Side-chain substitutions in a minibinder against a putative quinol monooxygenase

The target was a putative quinol monooxygenase from Marinococcus, possibly one domain of it: MTVTIKAFLQAEPGKEEALRTELKKALAPSRAEAGCIEYVLYESEADDGVFIFSEQWKDEEAVQQHIQTKHYQAYRENTENLVVSREVYKLKPVE

The starting design was a 68-residue minibinder: KYVEILVDFEKRRLRLYVFEEKPEDIDEYGAIIWIEVALDPESEVFRRQLRKMLRIVLEVIREELRKQ

Predicted starting complex, target first:
């Protein structure tokens, strides 16, 4: 069963460009993971502090492997002080 | 469902996790909802996120109490 994730991130005021830079570093390595179906970063047209990851993984094991990677751990460590708020939802489609 | 609210004074974060079933360990991507916010009681972002977390908790409680 595939796993769909949306992660909403809000930058600390004044840290928007720094956060953007760090988030972009996760894209290529995450897309290269065998279990990755989709890994896309969006930024808001209206608020330059708002970023959204849209992710799809082959299964829960792929998600667990993703969070164990060096690039995921580096992303979390390097953005720890750049993110004021994070919301992560596992989703299923509506009808 | 299983709900955990945590205040992490070392990392300075307020965290909410909602799981379908009680986990052995709290795993951020094991949760169906994971929200965290910097601990800053005077911040509008913190207060807004705390209100959202409480609303989610209330909704989960209502749903679970309607079940037998």
């Amino acid at each position: 069963m595939t796993v769909t994730i949306k992660a909403f991130l809000q930058a600390e005021p004044g840290k928007e460009e720094a956060l953007r830079t760090e988030l972009k570093k996760a894209l290529a390595p995450s897309r290269a993971e065998a279990g990755c179906i989709e890994y896309v970063l969006y930024e808001s047209e209206a608020d330059d502090g708002v970023f959204i990851f849209s992710e799809q993984w082959k299964d829960e094991e792929a998600v667990q492997q993703h969070i164990q990677t060096k690039h995921y751990q580096a992303y979390r460590e390097n953005t720890e002080n750049l993110v004021v708020s994070r919301e992560v939802y596992k989703l299923k489609p509506v009808e | 469902k299983y709900v955990e609210i945590l205040v992490d004074f070392e990392k300075r974060r307020l965290r909410l996790y909602v799981f379908e079933e009680k986990p052995e360990d709290i795993d951020e991507y094991g949760a169906i909802i994971w929200i965290e916010v910097a601990l800053d009681p005077e911040s509008e972002v913190f207060r807004r996120q705390l209100r959202k977390m409480l609303r989610i908790v209330l909704e989960v409680i209502r749903e679970e109490l309607r079940k037998q």

The binder's third strand paired with the target strand running from Val84 to Lys90. The binder loop just before it lay against the target's helical residues Val63, Gln64, Ile67, Tyr72 and Arg76, while the binder's first helix reached target Val84, Ser85 and Glu87.

Structures and outcomes were computed, not measured, with each change in binding reflecting a prediction model's assessment of the interface. All substitutions were in the binder, and each design was built on and compared with the reference, the best design up to that point.

Lys52Arg changed a helix residue that packed against target Glu87 and formed a salt bridge with it. The design was less likely to bind, by the model. Arginine kept both contacts and added a hydrogen bond to target Tyr89, so the contacts did not explain the result.

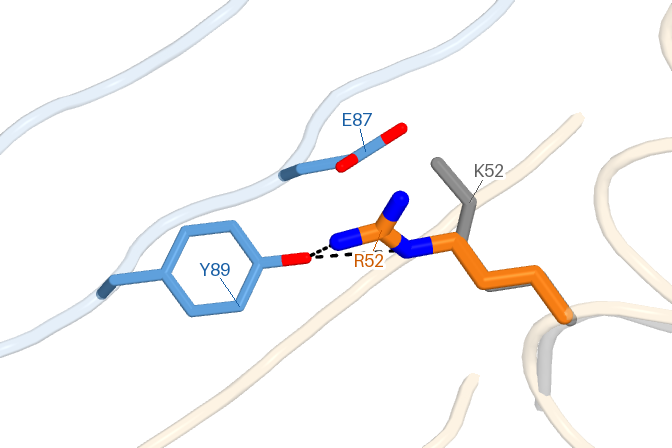
Lys52Arg beside target Glu87 and Tyr89, with the old side chain gray, the new one orange and target residues blue. Throughout, dashed lines are the polar contacts of just the one model drawn; the description keeps to bonds found in a majority of the models.

Val37Glu replaced a third-strand residue that only grazed target Val84 and Ser85. It was predicted to destabilize the complex. Glutamate packed and hydrogen-bonded against Ser85, but binder Asp27, Val45 and Lys52 each lost a contact, suggesting that the longer, charged side chain disturbed the wider fit.

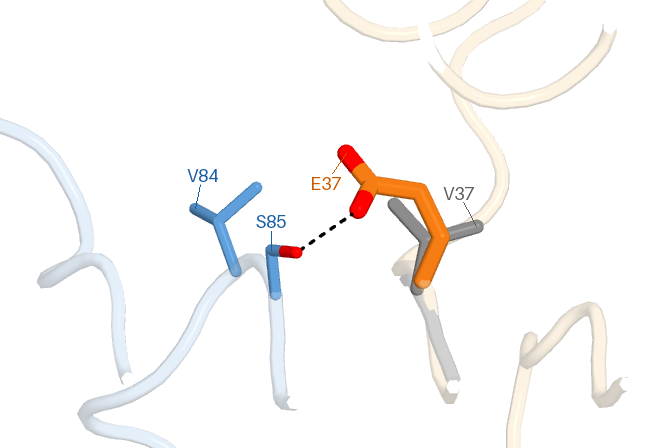
Val37Glu with target Val84 and Ser85.

In the loop, Asp27Ser shortened a residue hydrogen-bonded to target Gln64. Predicted binding was essentially unchanged. Serine merely brushed Gln64 and Ile67, so the aspartate's bond probably contributed little.

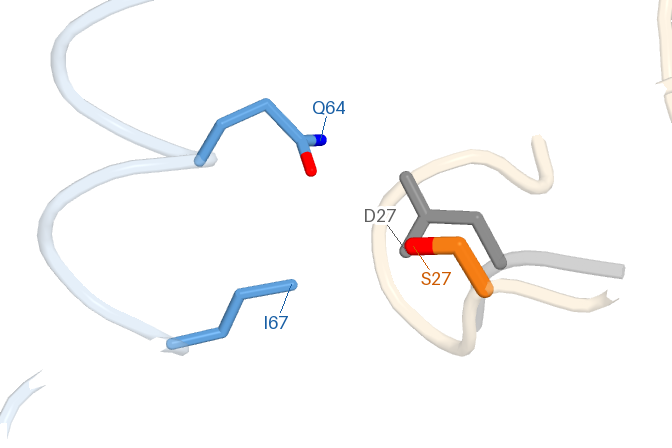
Asp27Ser with target Gln64 and Ile67.

Val45Leu enlarged a helix residue resting on target Val84. The design was about as likely to bind, by the model. Leucine also reached target Ser85, apparently without benefit.

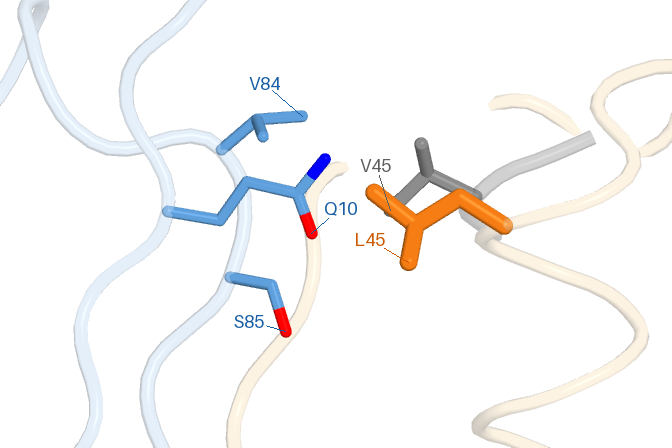
Val45Leu with target Gln10, Val84 and Ser85.

Arg48Ala trimmed a helix side chain in marginal contact with target Gln10. Predicted stability stayed about level. Alanine made no lasting contact, consistent with a peripheral position.

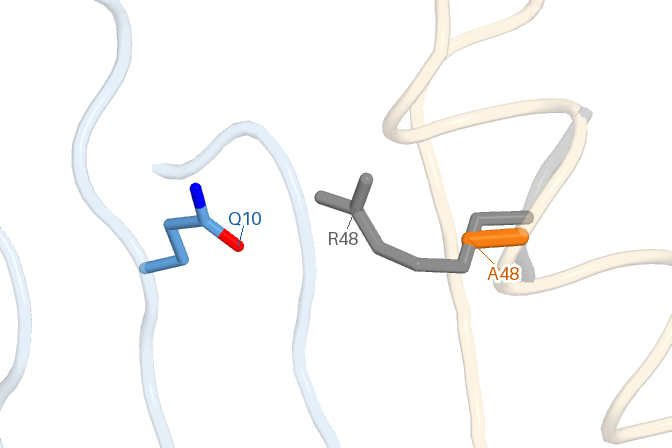
Arg48Ala with target Gln10.

Ala31Gly/Ile32Met altered a loop residue that skimmed target Lys90 and a strand residue paired with its backbone. Together they were predicted to destabilize the complex. Both contacts survived, but binder Asp27 lost its bond to target Gln64, Trp34 its packing on target Arg76, and Glu36 its salt bridge to target Arg86. Glycine may have loosened the loop, or methionine shifted the strand; neither was tested alone.

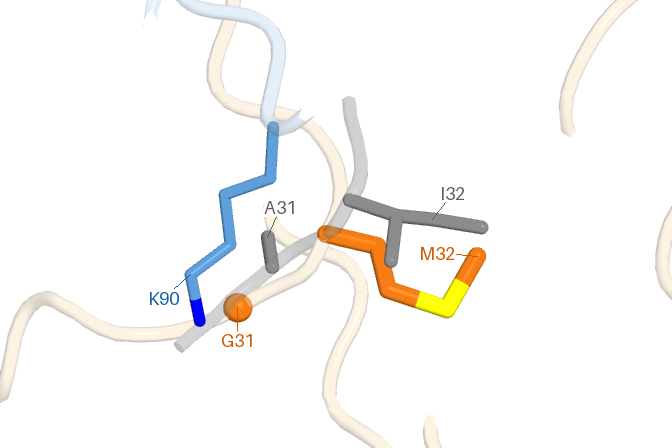
Ala31Gly/Ile32Met with target Lys90.

Gly30Asn added a side chain where the loop passed lightly over target Gln64 and Lys90. The model found binding about equally likely. Asparagine stayed just as marginal, and binder Asp27 lost its bond to Gln64, again at no evident cost.

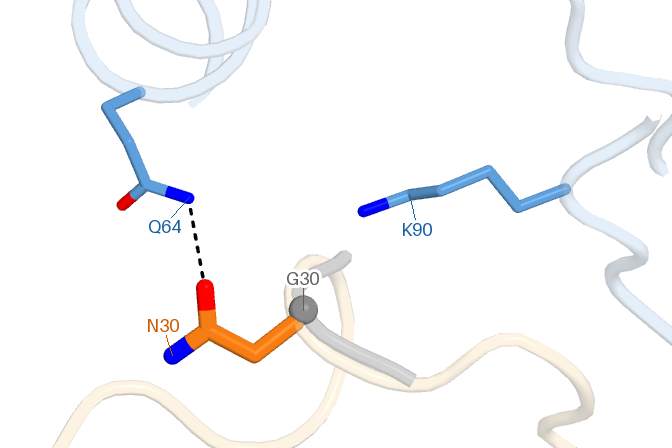
Gly30Asn with target Gln64 and Lys90.

Asp27Asn exchanged the carboxylate bonded to target Gln64 for an amide. This was predicted to stabilize the complex, and the design became the reference. Asparagine kept the bond and also packed against target Ile67. A neutral group probably suited that hydrophobic neighbor, although the serine result suggested that removing the charge was not enough without the reach to make contact.

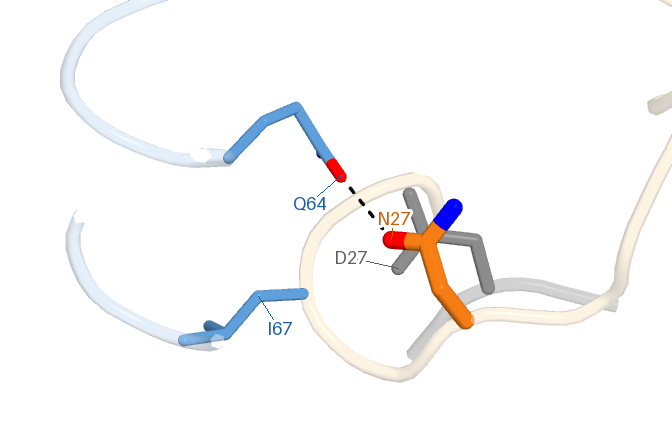
Asp27Asn with target Gln64 and Ile67.

Lys52Arg was then made in the Asn27 background, where lysine still packed and paired its charge with target Glu87. Once more the design was less likely to bind, by the model. Arginine retained those contacts and added the bond to target Tyr89, leaving the penalty unexplained.

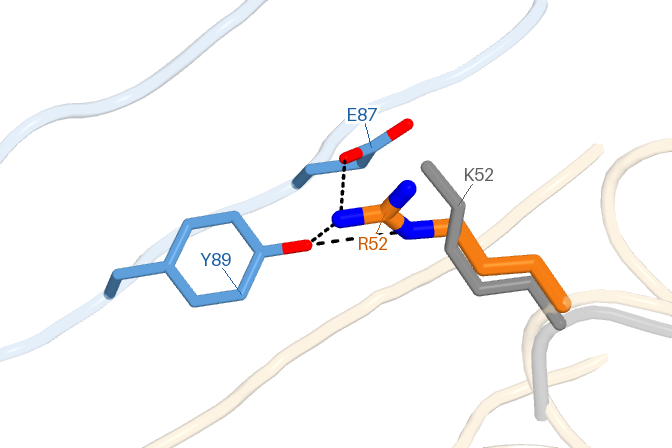
Lys52Arg in the Asn27 background, with target Glu87 and Tyr89.

Ile33Leu reshaped the strand residue lying on target Tyr89. It made no appreciable difference to predicted binding. Leucine covered the same ring, so either hydrophobic shape seemed acceptable, even though binder Asn27 came away from target Ile67.

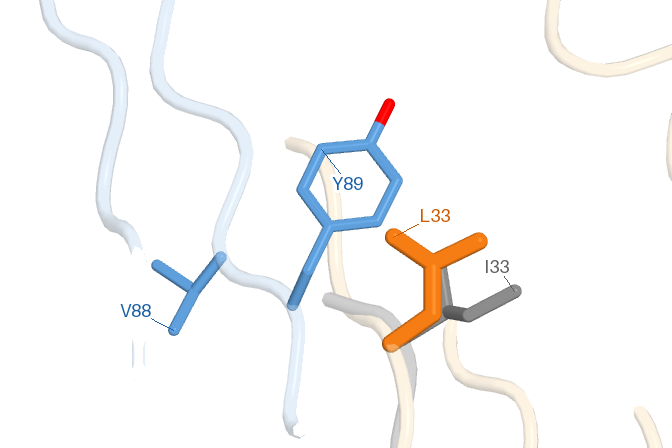
Ile33Leu with target Val88 and Tyr89.

Glu36Asp shortened a strand residue that formed salt bridges with target Arg76 and Arg86 and paired with the Arg86 backbone. Binding became less likely, by the model. Aspartate held only Arg86, and binder Arg13 lost its bond to the target Glu80 backbone. Glutamate's extra methylene was probably needed to reach both arginines.

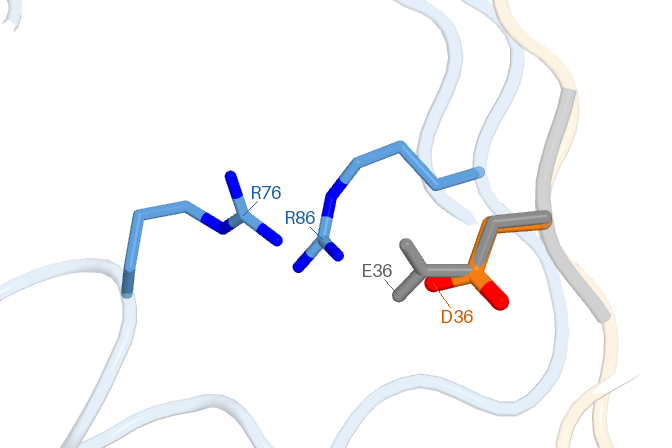
Glu36Asp with target Arg76 and Arg86.

Glu28Tyr replaced a loop residue that packed and hydrogen-bonded against target Tyr72 and formed a salt bridge with Arg76. The complex was predicted to be destabilized. The new tyrosine found no stable partner. Binder Tyr29 gained packing on target Tyr72 but lost target Ile5 and Glu55, and binder Asn27 left target Ile67. The acid had apparently anchored the loop.

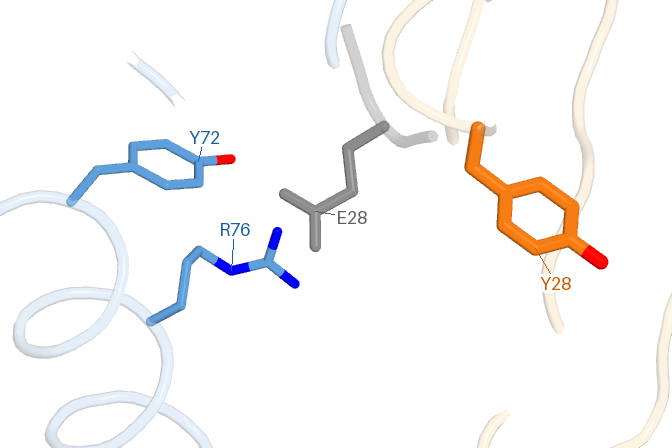
Glu28Tyr with target Tyr72 and Arg76.

Ile35Lys put a positive charge on the strand residue packed against target Glu87. This design was far less likely to bind, by the model. Lysine kept the packing and formed a salt bridge, and other contacts appeared nearby, but binder Asn27 lost target Gln64 and Ile67, and binder Glu28 lost its bond to target Tyr72. Isoleucine's branched, nonpolar side chain favors strands and may have supported the binder's shape in a way that a charge pair could not replace.

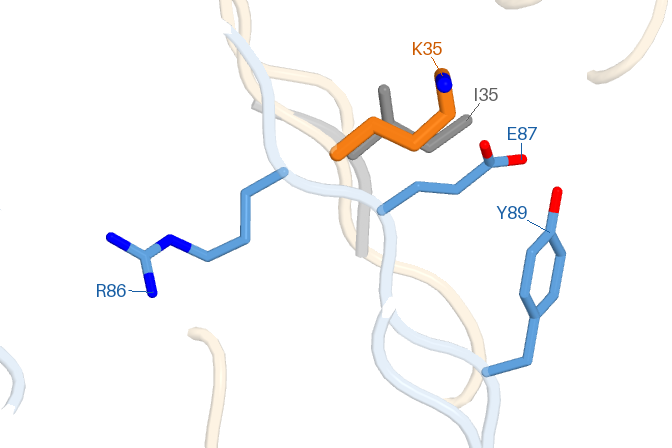
Ile35Lys with target Arg86, Glu87 and Tyr89.

Glu28Ile put a hydrophobic residue in place of the acid that engaged target Tyr72 and Arg76. It was predicted to destabilize the complex. Isoleucine only grazed those residues and Ile67, while binder Asn27 and Tyr29 each lost a contact. Like the tyrosine result, this pointed to a need for the carboxylate.

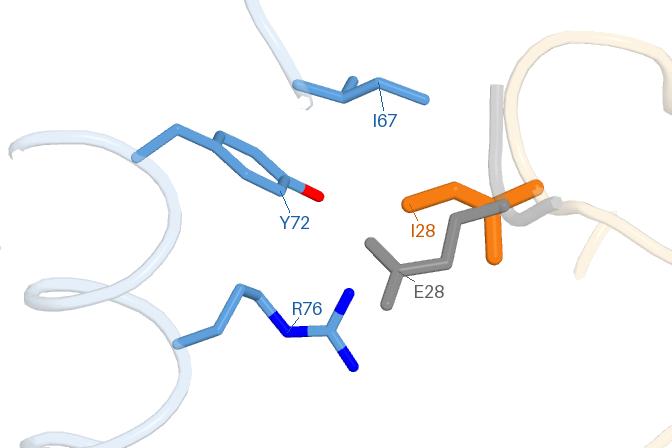
Glu28Ile with target Ile67, Tyr72 and Arg76.

Tyr29Leu/Ile33Leu changed two residues. Tyr29, in the loop, had packed against target Ile5, Val63, Ile67 and Val88 and hydrogen-bonded to Glu55 and, through its backbone, Lys90; Ile33 had lain on target Tyr89. The pair was more likely to bind, by the model, and became the reference. Leu29 packed against target Val63, Ile67 and Tyr72 and kept the backbone bond, while Leu33 stayed on Tyr89. Since Ile33Leu alone had changed little, the gain probably came from Leu29 fitting this hydrophobic patch better.

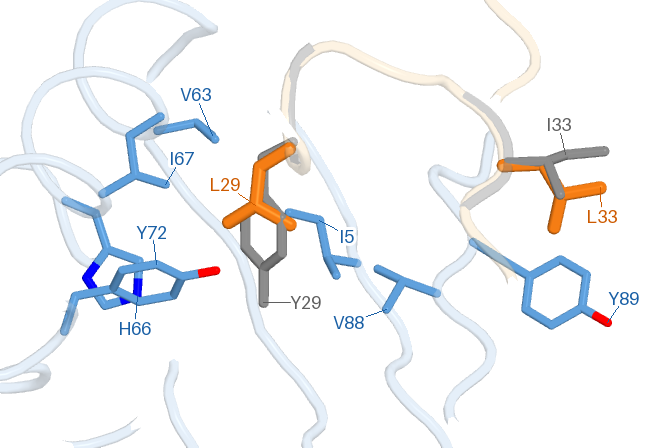
Tyr29Leu/Ile33Leu with target Val63, Ile67, Tyr72 and Tyr89.

Ala31Tyr placed a large ring where alanine had scarcely reached target Lys90. The model predicted a less stable complex. Tyrosine packed on target Val88 and Lys90 and made a backbone bond to Lys90, and binder Glu36 gained one to target Ser85. However, binder Asn27 lost both its contacts and Glu28 its packing on target Tyr72, suggesting that the ring displaced the loop.

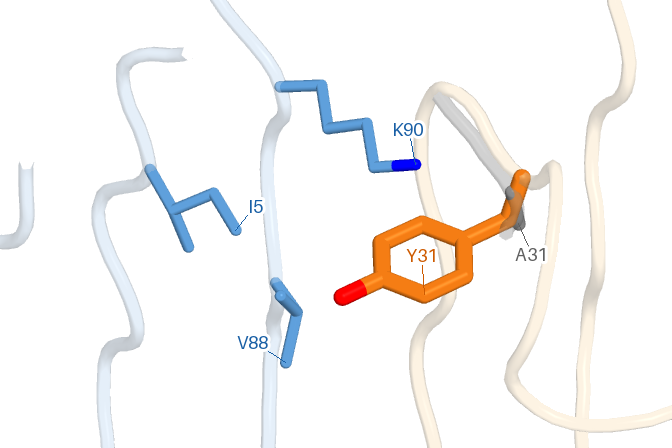
Ala31Tyr with target Ile5, Val88 and Lys90.

Arg13Lys/Leu29Tyr altered the second-strand arginine bonded to the backbones of target Glu80 and Val83, and the leucine on target Val63, Ile67 and Tyr72. The design was less likely to bind, by the model. Lysine reached only Glu80. Tyrosine kept leucine's contacts and added a bond to Tyr72, but binder Asn27 and Glu28 lost packing. Lysine's narrower bonding reach, crowding by the ring, or both could have been responsible.

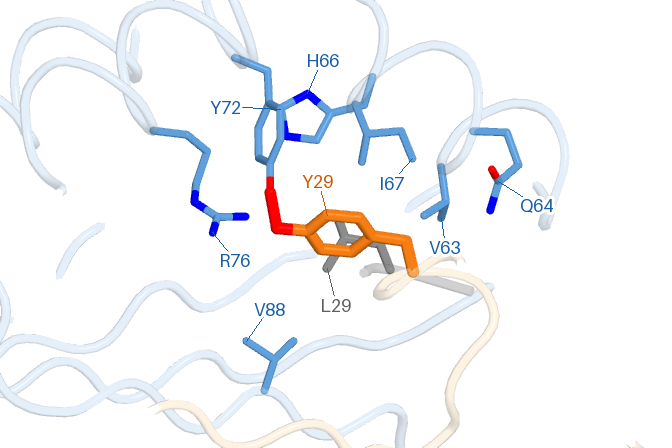
The Leu29Tyr substitution with target Val63, Ile67 and Tyr72.

Trp34Tyr reduced the strand ring that packed against target Arg76, Arg86 and Val88 and paired with the Val88 backbone. It was predicted to stabilize the complex and became the reference. Tyrosine retained only the Val88 contacts, and binder Lys52 lost its packing on target Glu87. However, binder Lys11 now packed on target Glu80, Glu28 packed on target Ile67, and Gly30 made a backbone bond to target Lys90. The smaller ring may have let the surrounding residues settle closer.

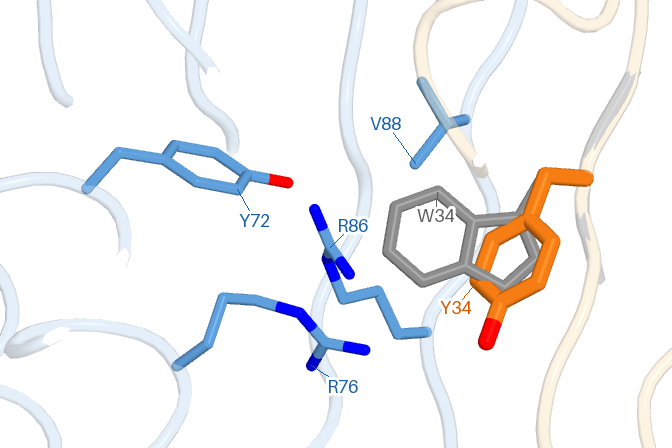
Trp34Tyr with target Tyr72, Arg76, Arg86 and Val88.

Leu29Gln/Ile32Phe changed the leucine on target Val63, Ile67 and Tyr72 and the isoleucine paired with the target Lys90 backbone. Binding was less likely, by the model. Both backbone bonds to Lys90 persisted, but glutamine packed only on Ile67. Binder Lys11 and Asn27 each lost a contact, while Val37 and Val45 gained packing and Arg15 moved away from the like charge of target Arg76. A polar residue on the hydrophobic patch was a plausible cause, though phenylalanine's share could not be separated.

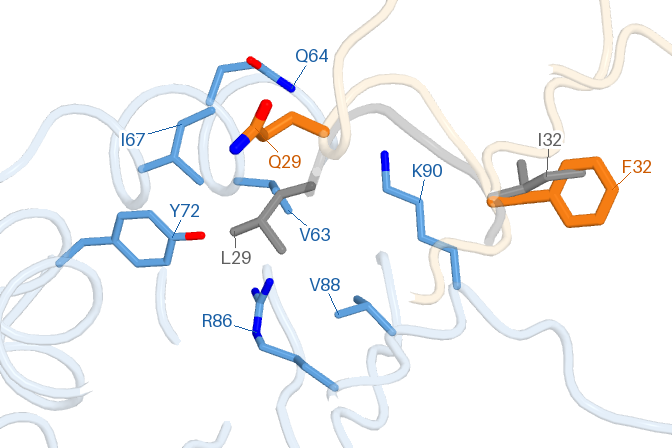
Leu29Gln/Ile32Phe with target Val63, Ile67, Tyr72 and Lys90.

The best design overall carried Asp27Asn/Tyr29Leu/Ile33Leu/Trp34Tyr. By the model, it was far more likely to bind than the start, with a confidently predicted interface. Its sequence was: KYVEILVDFEKRRLRLYVFEEKPEDINELGAILYIEVALDPESEVFRRQLRKMLRIVLEVIREELRKQ

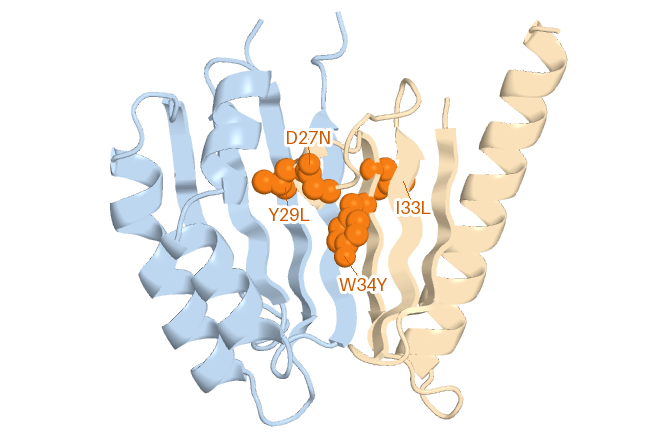
The whole final complex, with the target pale blue, the binder pale orange and side chains that differ from the start as orange spheres.

The predictions favored a binder whose residues 32, 34, 36 and 38 paired with the backbone of target Lys90, Val88, Arg86 and Val84. Along that strand they favored isoleucine or leucine at 33 for target Tyr89, tyrosine over tryptophan at 34, isoleucine at 35, and a glutamate at 36 long enough for both target arginines. In the loop, they favored a neutral amide at 27 for target Gln64 and Ile67, glutamate at 28 for target Tyr72 and Arg76, and probably leucine at 29 for the hydrophobic patch. Binder Arg13 and Lys52 were best retained, while 30, 45 and 48 tolerated the changes tried. The predictions argued against lysine at 35, glutamate at 37, a bulky ring at 31 and loss of the acid at 28. New local contacts often failed to help when the loop lost its hold on the target's helices.